# Fitting a helical minibinder to FliO/FliZ

The target was the flagellar protein FliO/FliZ from Oceanospirillales, or possibly one domain of it.

Target sequence: MGSFQWFIVALIVMAGLGYWNYQRIDGQRKQLVSAGFQISDDLKGNPGLLVSTSQRQVAVLVPSGYLRLSFDQLKDAEIRFRSGAEVETDFRIALLLEGAPVPEVEIRYSNEHTVEIALKKLQQLTGL

The site had two main parts. One was a largely hydrophobic helix near the target's N terminus, including F7, L11 and M14. The other was a more polar surface of loops and a strand, including R82, D90, R108 and S110. A 67-residue minibinder lay across both, mainly using its second and third helices.

Starting binder: SLAESIRAFLEFVYEKGGKEALELALFPIIDAYDLFEENGEVDEEVEEFFIEFVKQFNKLEEEFSND

A model of the two together, with the target as the first chain:
């Protein structure tokens, strides 16, 4: 069995885990809204990135829960990606945080265009 | 060809689940590639598949983003 066949096996496993995590994240979105988060903008991504301009908060949705942050806890946001030989991949926003349980979080996007739109919108909404 | 097969798969994903499903199809490919790269198991066939997948994905996304 060659390396490619094992890659396909790994891909199937990763897809199954990804589907499972997607279902759990949807549940976290519902819990966040039930807790009173007023979504003004859904910046999507993986994990999910939500904004409430009325409450001046953002939320990051992960399978195990959510991280609810005030705009004041957002110190910076930048785009990161993997630079390969022929393609650039793994575009993500890195949110640099202050006074939070973690120093930063990352939100994955599918391509450069999508991540650039999301970052621009985040900056417009939060004042970064 | 590999390009045609990948394109057909991505179009099927888009037809069945829309843009959201198409975007989610990319992350498992990246994660599997990262796992193989970390273990030194990326060979020519795996690398060719990964590069072609990303190229076809980007092409399809550009085509559907022209609204």
């Amino acid at each position: 069995m060659g390396s490619f066949q094992w890659f396909i096996v790994a891909l199937i496993v990763m897809a199954g885990l990804g589907y499972w995590n997607y279902q759990r994240i949807d549940g976290q979105r519902k819990q966040l809204v039930s807790a009173g988060f007023q979504i003004s903008d859904d910046l999507k991504g993986n994990p999910g990135l939500l904004v409430s301009t009325s409450q001046r908060q953002v939320a990051v949705l992960v399978p195990s829960g959510y991280l609810r942050l005030s705009f004041d806890q957002l110190k910076d946001a930048e785009i990161r990606f993997r630079s390969g030989a022929e393609v650039e991949t793994d575009f993500r926003i890195a949110l640099l945080l202050e006074g939070a349980p973690v120093p930063e979080v990352e939100i994955r996007y599918s391509n450069e265009h999508t991540v650039e739109i999301a970052l621009k919108k985040l900056q417009q909404l939060t004042g970064l | 060809s590999l390009a045609e097969s990948i394109r057909a798969f991505l179009e099927f994903v888009y037809e069945k689940g829309g843009k959201e499903a198409l975007e989610l199809a990319l992350f498992p490919i990246i994660d599997a590639y990262d796992l193989f790269e970390e273990n030194g198991e990326v060979d020519e066939e795996v690398e060719e598949f990964f590069i072609e997948f990303v190229k076809q994905f980007n092409k399809l996304e550009e085509e559907f983003s022209n609204d």

All structures and effects on binding here were computed rather than measured, so they may be mistaken. Each mutant was compared with the parent sequence, the best design up to that point, and its mutations were kept only if it ranked better.

## Along the target's N-terminal helix

The mutation A32→L, in the binder's second helix, ranked worse than the parent sequence. Alanine had nestled against target F7, A10 and L11, whereas the leucine mutant could not be placed reliably. Leucine's extra bulk may have been awkward where the helices ran close together.

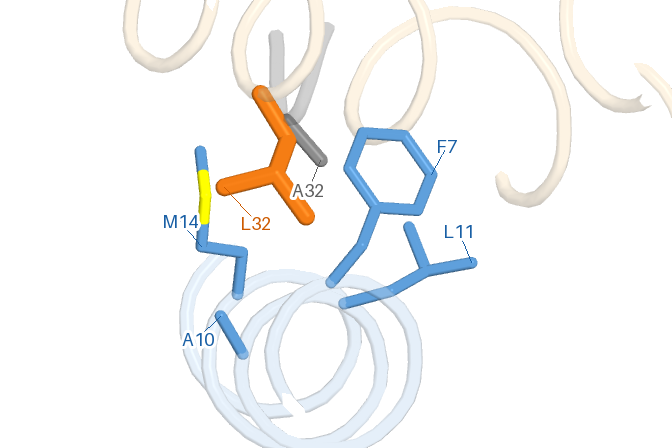
A32→L beside target F7, A10, L11 and M14, with the old side chain in gray, the new one in orange and target residues in blue. Dashes in these pictures mark polar contacts in a single prediction; the text counts only contacts that most of the models share.

E41→N, in the loop after the binder's second helix, left the ranking about the same. Both residues made a backbone hydrogen bond to target S3, which probably explained why the side chain mattered little.

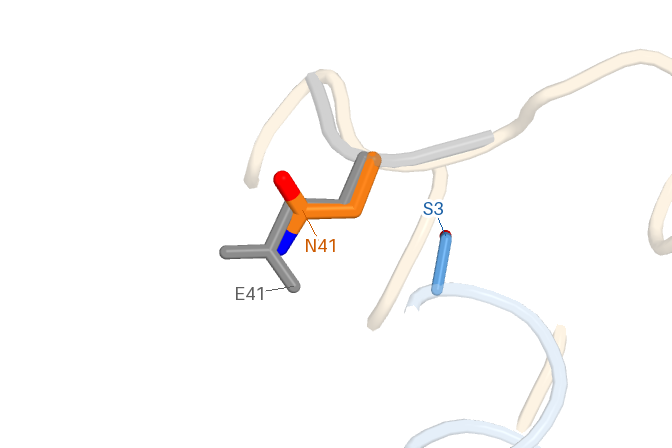
E41→N next to target S3.

Back in the second helix, F36→L gave a poorer predicted binder. The phenylalanine had rested against target W6 and F7, and no dependable arrangement emerged without it. Leucine, though hydrophobic, perhaps could not replace a broad ring among aromatic neighbours.

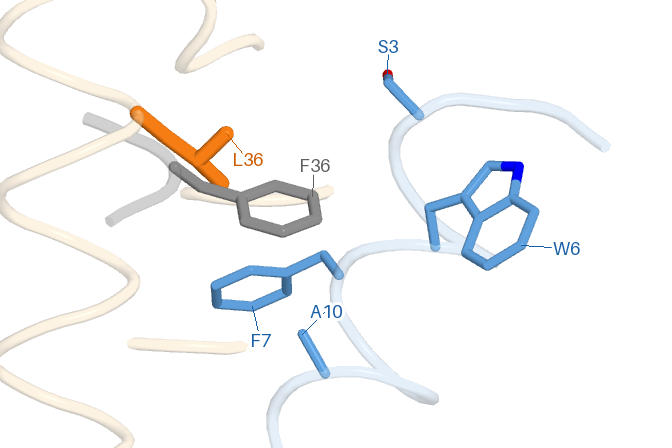
F36→L with target S3, W6, F7 and A10.

## The target's strand and loops

A mutant combining F27→N in the second helix with F50→S in the third ranked worse. Binder F27 had lain against target N46, R108 and Y109, and binder F50 against target T89. With two small polar residues in their place, the docking became uncertain. Lost packing was a likely cause, though neither mutation could be blamed individually.

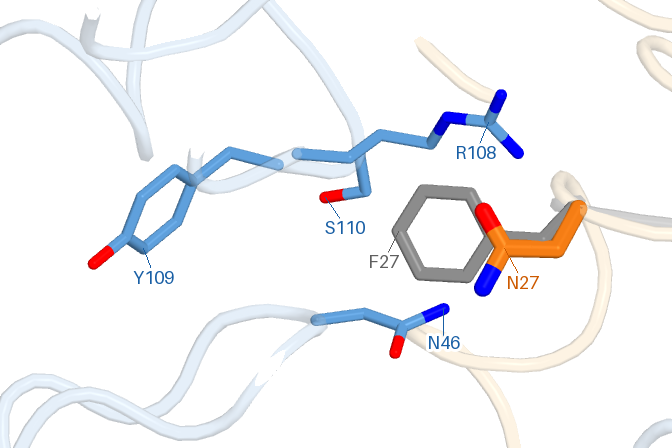
F27→N near target N46, R108, Y109 and S110.

With L26→N in the second helix, the design ranked better. Leucine had simply touched target S110, while asparagine hydrogen-bonded to its backbone. Loops often expose backbone groups, and a short amide seemed well suited to this one. New contacts also joined binder F27, I29 and F49 to target S110, F7 and I8, respectively. N26 entered the parent sequence.

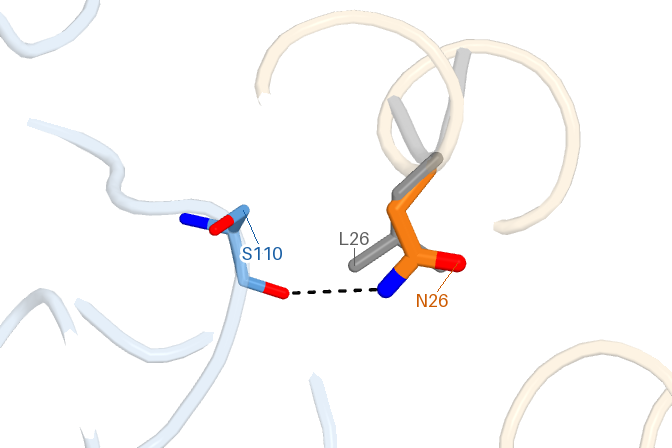
L26→N beside target S110.

Pairing L24→F in the second helix with I51→K in the third produced a poorer predicted binder. F24 kept leucine's contact with target Y22 and added G45 and N46. K51 replaced isoleucine's packing against target E86 with a salt bridge and met target A85, as did binder E47 and F50. However, binder K55 lost its own bridge to E86, and both it and binder V54 left target V87. The new contacts may not have made up for those displaced.

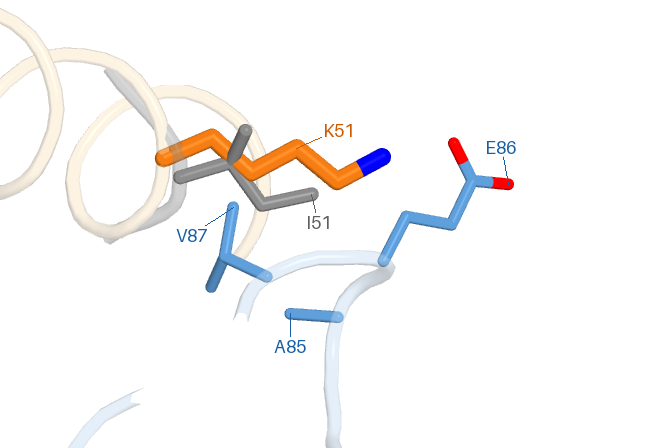
I51→K with target A85, E86 and V87.

## The binder's loop and second helix

D43→L, in the binder's loop, ranked far worse. Aspartate had only grazed target S3 and F4, so its contacts did not explain why the mutant lacked a reliable placement. Aspartate often stabilizes turns and helix starts, and the cost may have fallen on the binder's own shape.

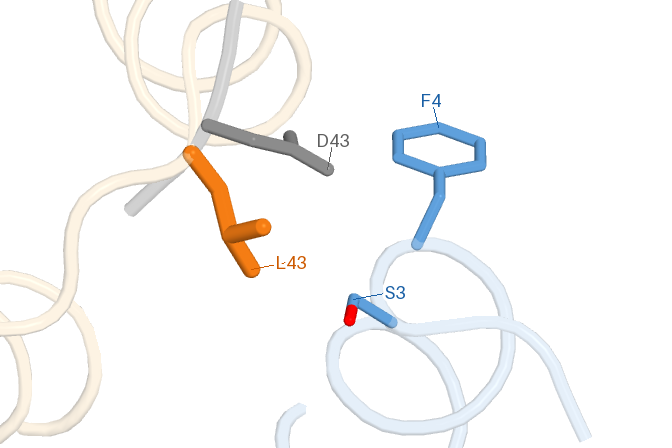
D43→L near target S3 and F4.

Together, L24→Y and N26→Y made a far poorer predicted binder. In the parent sequence, L24 had met target Y22 and N26 had bonded to the backbone of target S110. The mutant's position on the target was unclear. Crowding by the rings or loss of the amide's bond could have been responsible.

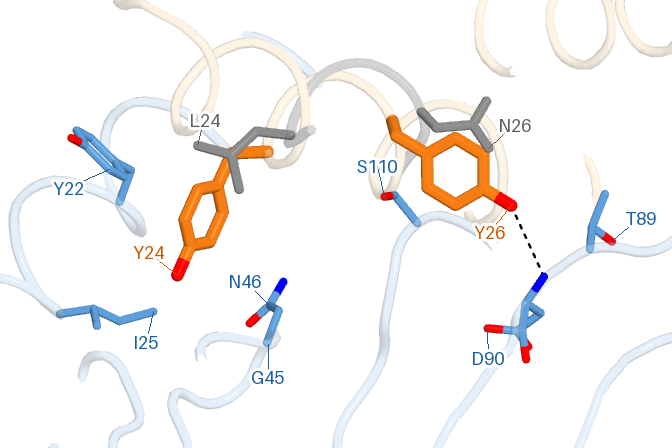
L24→Y and N26→Y among target Y22, I25, G45, N46, T89, D90 and S110.

The A32→Q mutant ranked far worse. Alanine's close fit against target F7, A10 and L11 gave way to an uncertain complex. Like leucine, glutamine was probably too large, and it also brought a polar group to an oily surface.

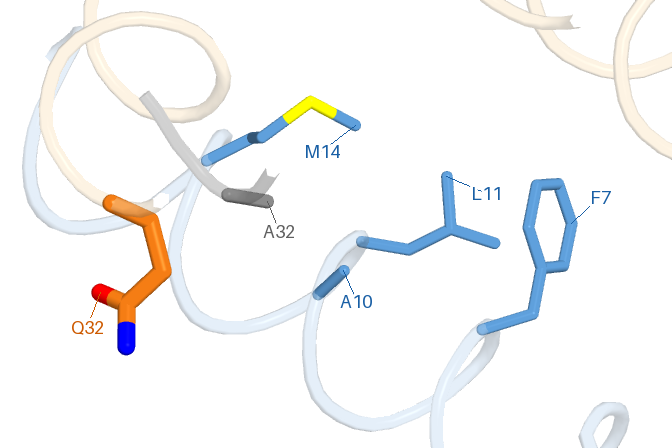
A32→Q facing target F7, A10, L11 and M14.

F27→T yielded a much poorer predicted binder. The ring had spanned target N46, R108, Y109 and S110, and the threonine mutant found no convincing position. Because this mutation came alone, it suggested that the broad aromatic surface mattered, even among fairly polar target residues.

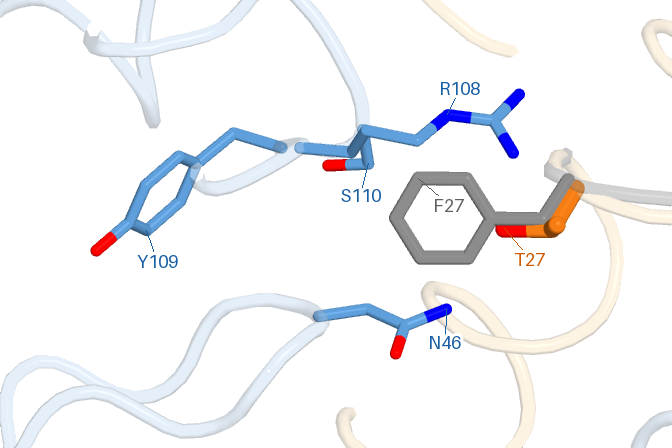
F27→T with target N46, R108, Y109 and S110.

## The target's charged loop

A mutant carrying D34→K in the second helix and E41→L in the loop ranked better. Binder D34 had formed a salt bridge with target R82 but sat near the similarly negative target D90. Lysine bridged to D90 instead, although it approached the positive target R108. Binder L41 kept the backbone bond to target S3. The charge reversal was a plausible source of the gain, but neither mutation was tested alone. Both joined N26 in the parent sequence.

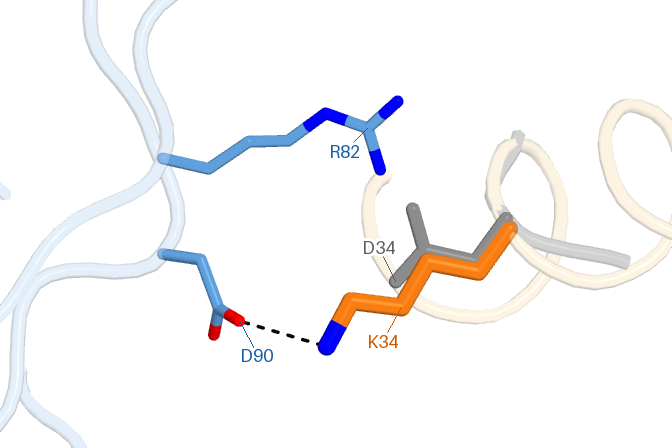
D34→K near target R82 and D90.

In the third helix, V54→W ranked far worse. Valine had fitted against target V87 and T89, while the tryptophan mutant could not be docked with confidence. The much larger side chain probably lacked room beside the loop.

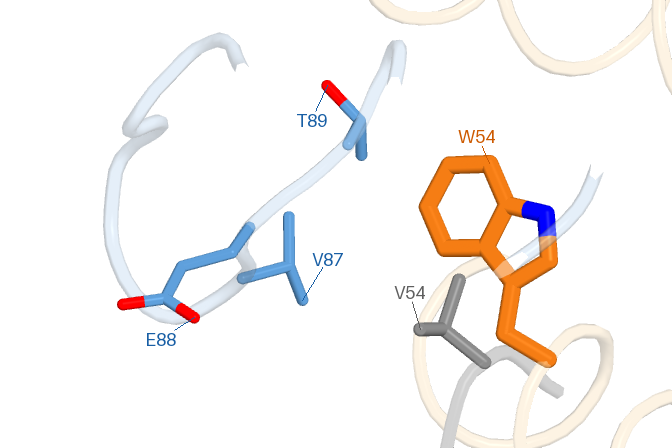
V54→W beside target V87, E88 and T89.

## The middle of the interface and its rim

P28→Q, in the second helix, gave a far poorer predicted binder. Glutamine preserved proline's contacts with target M14 and A15 and added a hydrogen bond to the M14 backbone. Yet binder L24, A32 and L35 lost touch with target Y22, A10 and M14, respectively. The longer side chain may have wedged the helices apart, costing more than the bond returned.

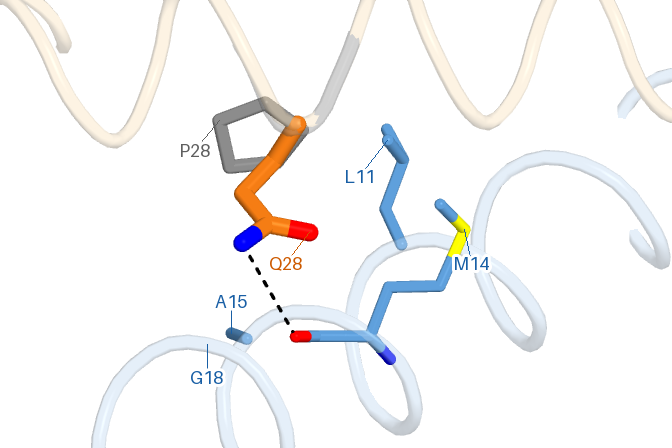
P28→Q with target L11, M14, A15 and G18.

Further along that helix, E37→A made little difference to the ranking. Glutamate's salt bridge with target R82 disappeared and alanine scarcely reached the arginine, so the bridge apparently contributed little.

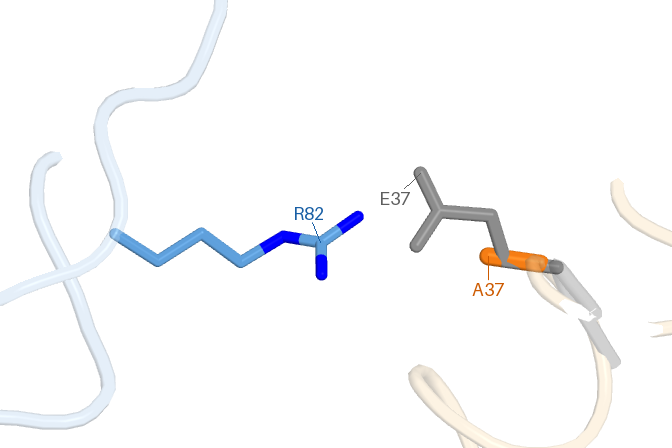
E37→A next to target R82.

S65→A, near the end of the third helix, also ranked about level with the parent sequence. Both residues merely brushed target H113, which suggested there was little to lose.

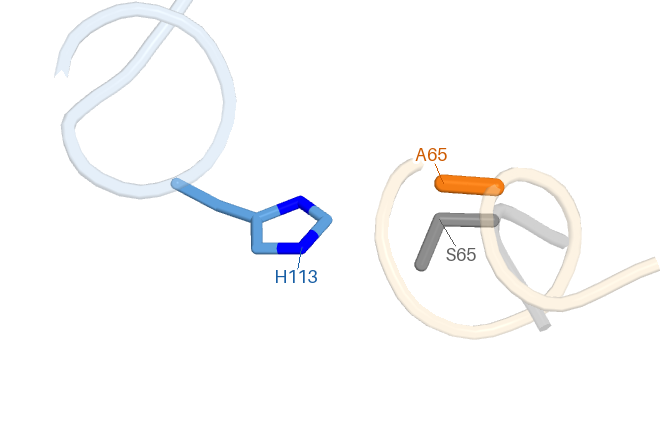
S65→A near target H113.

The P28→S mutant was a better predicted binder. Serine stayed against target M14 and A15 and hydrogen-bonded to the A15 backbone. Binder L24 shifted from target Y22 to G18 and Y19, while binder F27 and F57 lost contacts with target S110 and N111, respectively. Unlike glutamine, serine seemed small enough to add a bond while keeping the helices close. S28 was carried into the parent sequence.

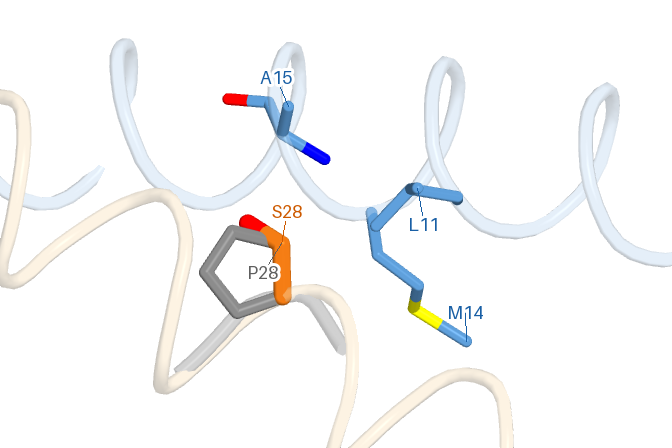
P28→S beside target L11, M14 and A15.

Combining F27→E with A32→L made the design rank far worse. E27 gained a hydrogen bond to target N46 and a salt bridge with R108, but lacked the ring's contact with Y109. L32 added target M14 to alanine's contacts, and binder S65 bonded to target H113. Meanwhile, binder S28 lost its bond to target A15, and binder D31 and L35 came away from M14. Both mutated positions had been sensitive before, so either mutation could have contributed.

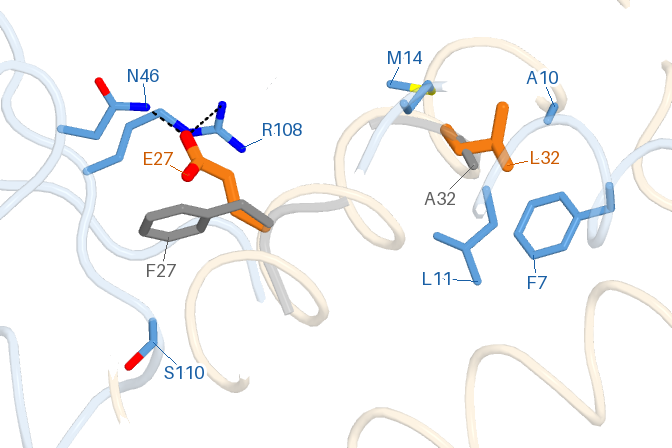
F27→E and A32→L among target F7, A10, L11, M14, N46, R108 and S110.

## The whole interface

The best design carried L26→N, P28→S, D34→K and E41→L. It ranked far better than the starting binder, and its interface was predicted with confidence.

Final binder: SLAESIRAFLEFVYEKGGKEALELANFSIIDAYKLFEENGLVDEEVEEFFIEFVKQFNKLEEEFSND

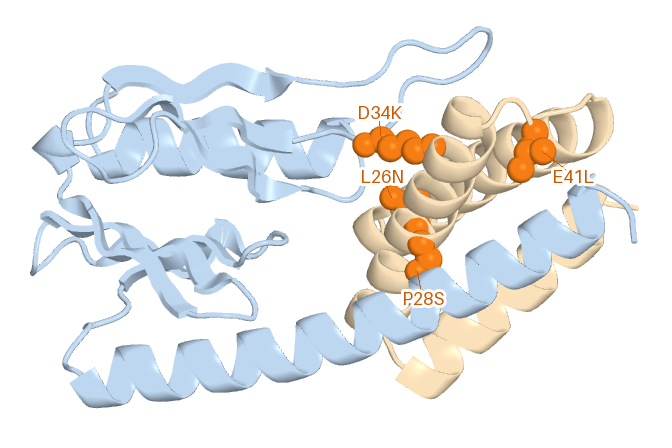
The final complex, with the target in pale blue, the binder in pale orange and side chains that differ from the start as orange spheres.

Against the target's N-terminal helix, the predictions favored a close, mostly hydrophobic fit: a tiny alanine at binder position 32, an aromatic ring at 36 and a small hydrogen-bonding serine at 28. Against the strand and loops, they favored phenylalanine at binder position 27, a compact valine at 54 and a short amide at 26 to meet the backbone of target S110. Lysine at binder position 34, facing target D90, was favored in combination with leucine at 41.

Binder positions 37 and 65 tolerated alanine, whereas D43 appeared worth keeping despite its slight contact. The predictions argued against adding bulk at binder positions 28, 32 and 54, and against removing the rings at 27 and 36. They also disfavored mutants that gained a hydrogen bond or salt bridge while loosening the close fit between the helices.